Q: A methionine sits on a target helix amid this site's charged and hydrophobic side chains. It belongs to an EF-hand domain-containing protein from Pseudomonas, with this sequence: MNREELRAEFIKCDADGDGQLNEEELHNLLVAIGARVGMDDQAIMRALIRFDLDLSGKVDFKEFVAVSALLGL

The starting minibinder, 80 residues long, is: SNPDEKRLESLIGLADELAPTLKTASPKMARFLIKMFIRIVRKEGHPEAIDYLKEKVKDSPKLVKLVEEKVKEVEAEEAQ

Folding the sequences together gives this model.
Amino acid sequence: MNREELRAEFIKCDADGDGQLNEEELHNLLVAIGARVGMDDQAIMRALIRFDLDLSGKVDFKEFVAVSALLGL
Amino acid sequence: SNPDEKRLESLIGLADELAPTLKTASPKMARFLIKMFIRIVRKEGHPEAIDYLKEKVKDSPKLVKLVEEKVKEVEAEEAQ
Repeated sequence: MNREELRAEFIKCDADGDGQLNEEELHNLLVAIGARVGMDDQAIMRALIRFDLDLSGKVDFKEFVAVSALLGL
Repeated sequence: SNPDEKRLESLIGLADELAPTLKTASPKMARFLIKMFIRIVRKEGHPEAIDYLKEKVKDSPKLVKLVEEKVKEVEAEEAQ
């Protein structure tokens, strides 16, 4: 997905509009974007494990773009 | 049937991959991954995979307790 598409999906999950996602919002965003590229929640979880990603704390859009690129989203 | 058996095998495989990662993950990331795993397992109808994960991390009482705590959190969310 391109950066504009990623931003549109990010904004949908950012309920309070503060530019950051909590853990539940991040989970929902990952699942939504994964569905767009044919990755279900198990495949996303395997990718998080495989790349040893640390998404602790709130995640902003810049961090999400980097994570998306690593996961092949 | 065969599709259900494949789903369980996939969840067991996921737990095998997850367990070593939990032992090196930050506390916040461990909570995120555990909760995500529990949601997946319950959606797929195979809660026994949670007991399998607990067995794989049984040498860490802290991780076992964390898994149990996240089960309660997911159950509470589903009740609402």

How does it meet that methionine?

A: The binder's first two helices gather Leu14, Leu18, Leu33, Met36, Phe37 and Ile40 around it, at target position 45. All structures and binding effects here are computational predictions, with no experimental measurements behind them.

Q: What happens with the binder swaps L14R and I40Y?

A: The modelled interface deteriorates sharply. Leu14 rests on target Met45 and Arg46, and Ile40 on target Asp41, Gln42 and Met45. Charge and extra bulk may fit poorly there, but the mutant cannot be placed reliably, so its contacts are unknown.

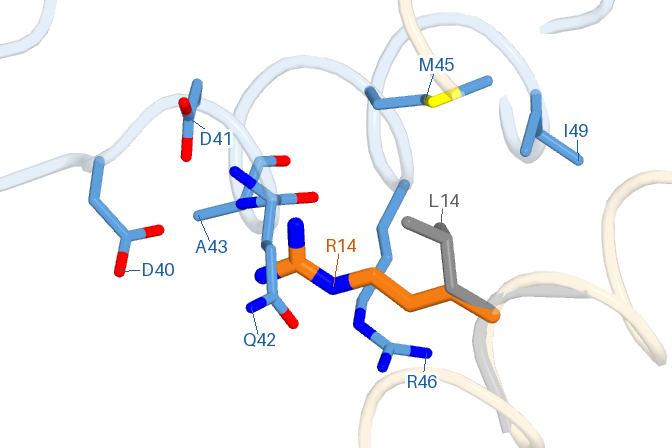
L14R overlaid on the earlier pose near target Met45 and Arg46, with the old side chain gray, the new one orange and target residues blue. The close-ups each come from a single predicted structure, whose polar contacts are dashed; the description keeps to bonds found in a majority of the models.

Q: And L33V with K43Y, both in helix 2?

A: Again the modelled interface deteriorates greatly. The swaps shorten a leucine touching target Met45 and Leu48, and remove the charge that pairs with target Asp41. Either could matter, though the mutant's placement is uncertain.

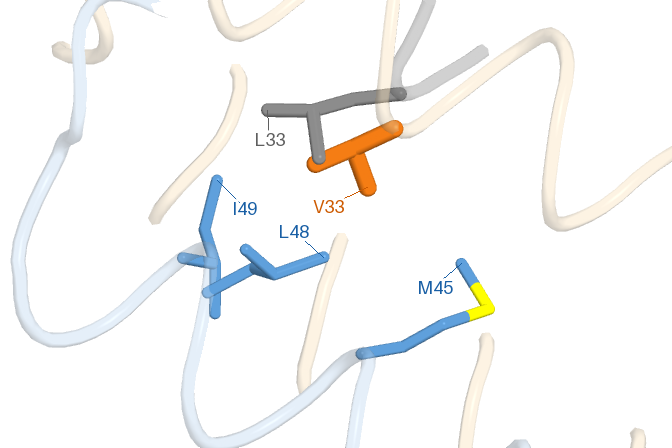
L33V beside target Met45, Leu48 and Ile49.

Q: What about L14A and I40V?

A: The modelled interface deteriorates badly, with no dependable binding arrangement. Both side chains shrink, plausibly leaving target Met45 less covered.

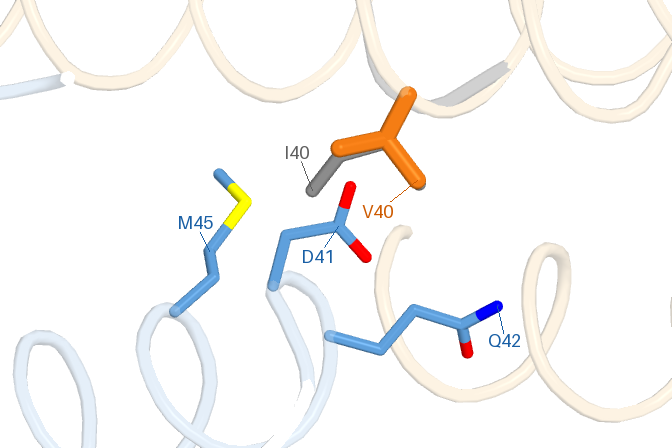
I40V overlaid on the earlier pose, near target Asp41, Gln42 and Met45.

Q: How do L11K and L33F fare?

A: The modelled interface deteriorates. Lys11 hydrogen-bonds to target Gln42, which leucine only grazes, and Phe33 adds target Ile49 to its position's contacts. However, binder Ser10 loses its backbone hydrogen bond with target Arg46, and binder Ile40 leaves target Gln42, suggesting that the new side chains disturb their neighbours.

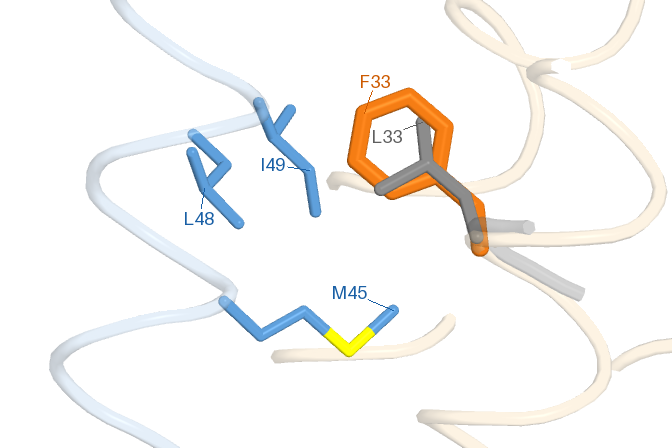
L33F beside target Met45, Leu48 and Ile49.

Q: What do M36F and V57I do?

A: The modelled interface improves, and this mutant becomes the working design. Met36, in helix 2, touches target His27, Ile44 and Met45. Phenylalanine keeps these and reaches target Val31, Asp41 and Leu48, so its ring probably fills the space between target helices better. Binder Arg39 also gains a salt bridge with target Glu24. Position 57, in helix 3, makes no lasting target contact, but its contribution cannot be separated.

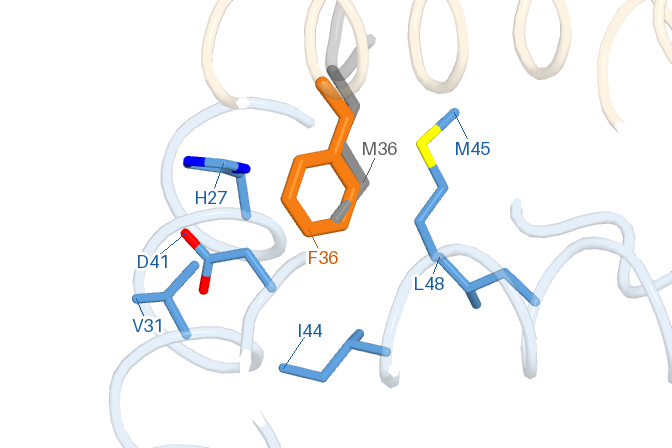
M36F among target His27, Val31, Ile44, Met45 and Leu48.

Q: On that background, what about E17L and E77F?

A: A large deterioration of the modelled interface follows. Leu17 lies against target Arg46 and Ile49 but lacks glutamate's salt bridges to target Arg46 and Arg50. Phe77, in helix 4, replaces a like-charge encounter with target Glu24 by packing. The lost bridges may outweigh that relief.

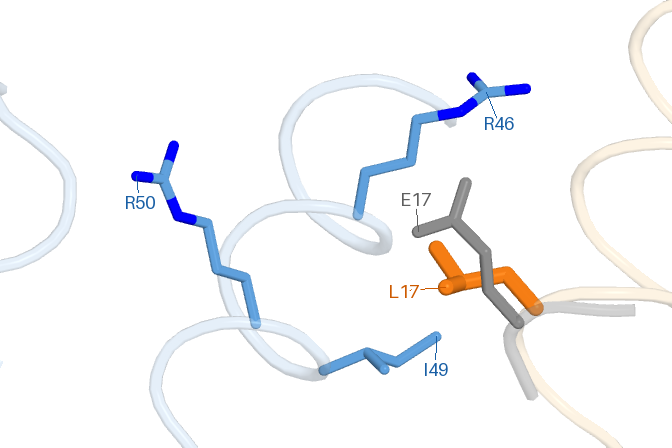
E17L near target Arg46, Ile49 and Arg50.

Q: And K6R with S26P?

A: Together they improve the modelled interface, and both join the working design. In the binder's loop, serine's hydrogen bond to target Asp54 gives way to proline resting on target Leu53. Binder Met29 shifts toward target Glu23, and binder Thr21 meets target Ile49. Proline may steady the loop while offering a nonpolar surface. Position 6 has no persistent target contact either way, though it could still contribute.

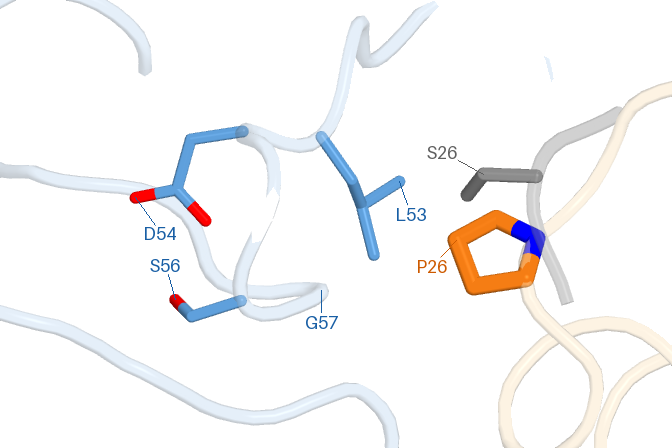
S26P beside target Leu53 and Asp54.

Q: What comes of F37M and E44S?

A: This pair makes the modelled interface deteriorate. Met37 touches target Met45 as phenylalanine does, but Ser44 loses the hydrogen bond that Glu44 makes to target Gln42 in the working design. Serine is probably too short to reach.

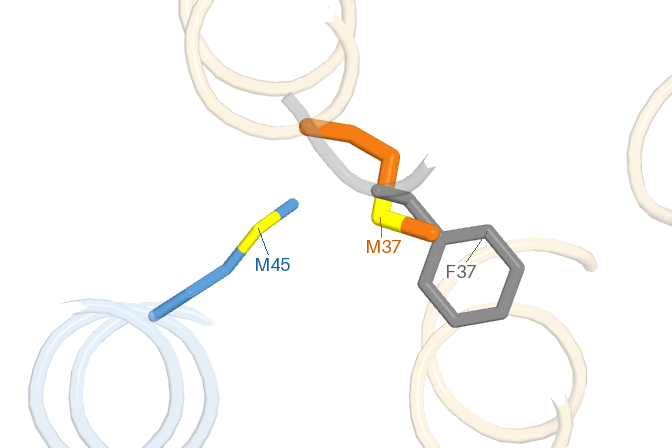
F37M beside target Met45.

Q: How about S10T with I40V?

A: The modelled interface deteriorates steeply. Ser10, in helix 1, hydrogen-bonds to target Gln42 and Arg46, whereas threonine merely leans on that glutamine. Val40 keeps target Asp41 but loses target Gln42 and Met45. Even these conservative swaps seem to upset a close fit.

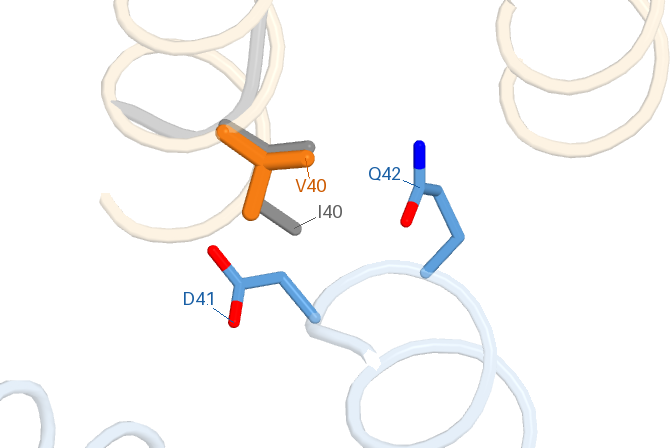
I40V near target Asp41 and Gln42, with the old binder overlaid on the new pose.

Q: And L14F with L18I, both in helix 1?

A: Here the modelled interface deteriorates severely. Both positions keep their target partners, including Met45, so their own contacts don't explain it. Binder Ser10 loses its backbone bond, and binder Leu11 and Ile40 leave target Gln42, perhaps because the new shapes nudge the helices.

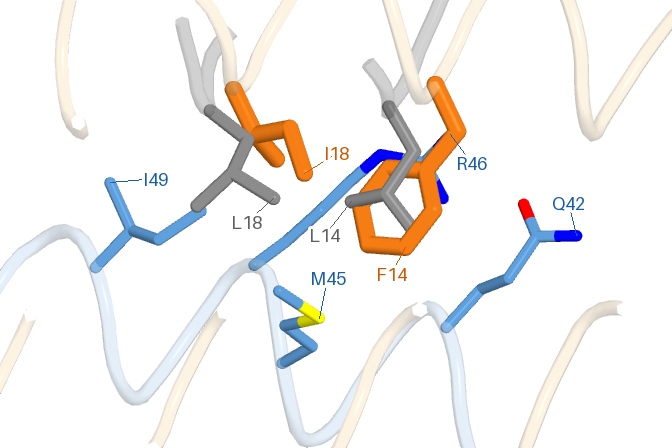
L14F and L18I against target Gln42, Met45, Arg46 and Ile49.

Q: What do M29N and I40N give?

A: A major deterioration in the modelled interface. Met29 lies against target Glu23 and Leu53, while Asn29 hydrogen-bonds to the target backbone from Asp52 to Asp54. Asn40 bonds to target Asp41 but leaves target Gln42 and Met45, and the binder shifts. The new polar bonds apparently cannot replace the hydrophobic packing.

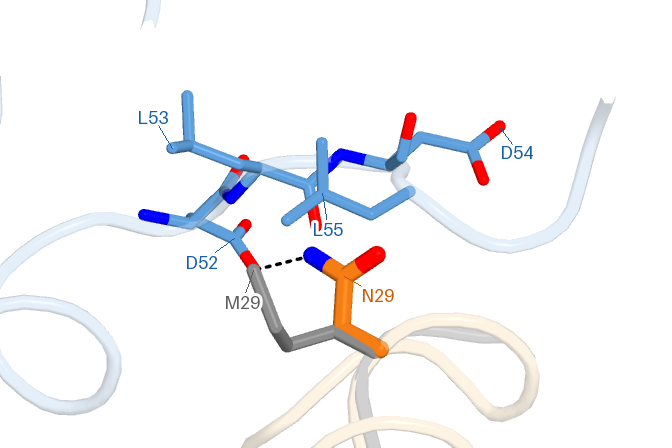
M29N near target Asp52, Leu53 and Asp54, with the old binder overlaid on the new pose.

Q: What about S10N and F32N?

A: With these, the modelled interface deteriorates. Asn10 keeps only the backbone hydrogen bond with target Arg46. Phe32, in helix 2, spans target Glu23, Glu24 and His27, while asparagine reaches only the first. Its hydrogen bond there probably offers less than the ring's broad cover.

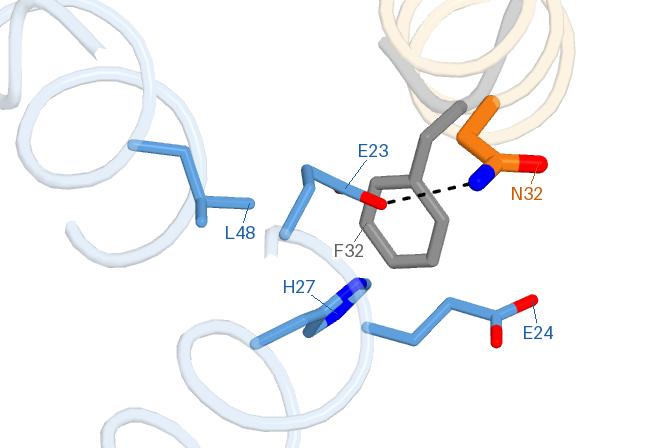
F32N near target Glu23, Glu24 and His27.

Q: And P26S with P27R?

A: The modelled interface deteriorates here too. Restored Ser26 gives up target Leu53 and only brushes target Asp54 and Leu55. Position 27, opening helix 2, has no stable target contact before or after, but removing both prolines may loosen the turn.

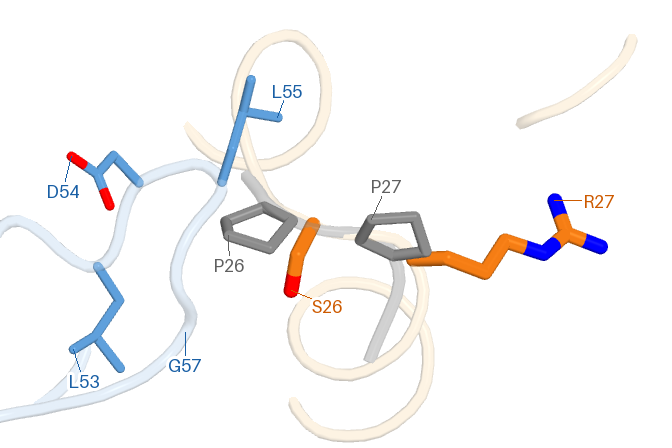
P26S and P27R near target Leu53, Asp54 and Leu55.

Q: How do L11I and F32Y compare?

A: The modelled interface is essentially unchanged, and the working design stays. Tyr32 keeps phenylalanine's contacts and adds a hydrogen bond to target His27, while Ile11 almost loses target Gln42. Tyrosine seems tolerated, although opposing effects could cancel.

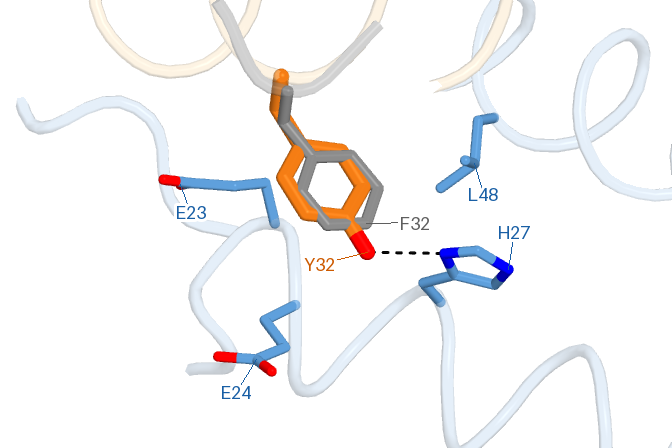
F32Y near target Glu23, Glu24 and His27.

Q: What happens with F32L and E44D?

A: They make the modelled interface deteriorate markedly. Leu32 retains target Glu23 and His27 but misses target Glu24, and the shorter Asp44 no longer bonds to target Gln42. Binder Lys43 also loses its salt bridge to target Asp41. New bridges elsewhere apparently fail to compensate.

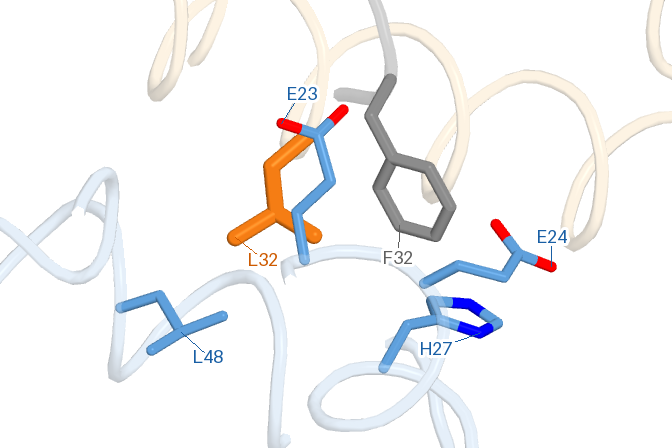
F32L near target Glu23, Glu24 and His27.

Q: And F32T with L33I?

A: The modelled interface deteriorates heavily. Thr32 scarcely reaches the surface the ring covers, and Ile33 trades target Leu48 for target Ile49. Both new side chains branch near the backbone, which may also suit helix 2 poorly.

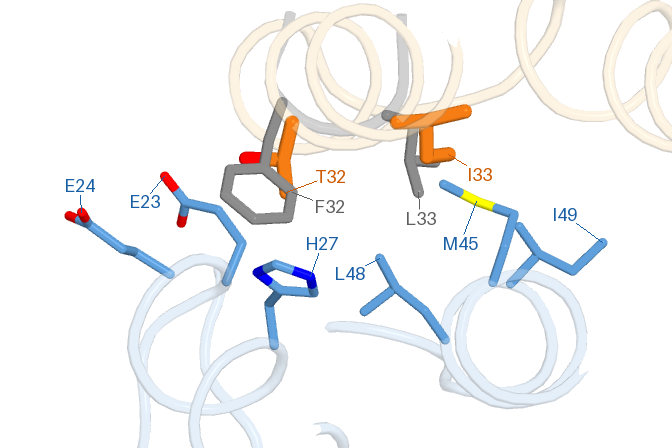
F32T and L33I near target His27, Met45, Leu48 and Ile49.

Q: Which design is best overall?

A: The one carrying K6R, S26P, M36F and V57I, whose modelled interface is greatly improved over the start and confidently predicted. Its sequence is: SNPDERRLESLIGLADELAPTLKTAPPKMARFLIKFFIRIVRKEGHPEAIDYLKEKIKDSPKLVKLVEEKVKEVEAEEAQ

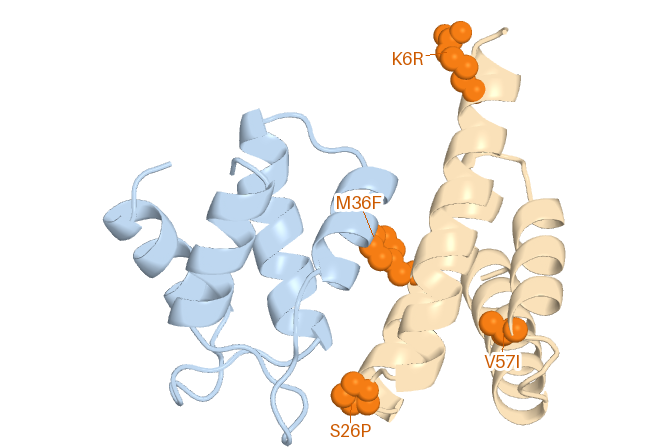
The final complex, with the target pale blue, the binder pale orange and the changed side chains as orange spheres.

Q: What does this target want from a binder?

A: The predictions favor a closely fitted hydrophobic cover over target Met45 and its neighbours, made by binder Leu14, Leu18, Leu33, Phe36, Phe37 and Ile40. They also favor an aromatic ring at binder position 32 against target His27, and binder Pro26 and Met29 against target Leu53.

Around that core, they favor polar groups of the right reach: binder Ser10 and Glu44 for target Gln42, binder Glu17 for target Arg46, and binder Lys43 for target Asp41. Because the swaps come in pairs, each preference is an inference. On that basis, the predictions argue against shortening the core side chains or making them polar, reshaping the core leucines, and giving up the surrounding salt bridges and hydrogen bonds.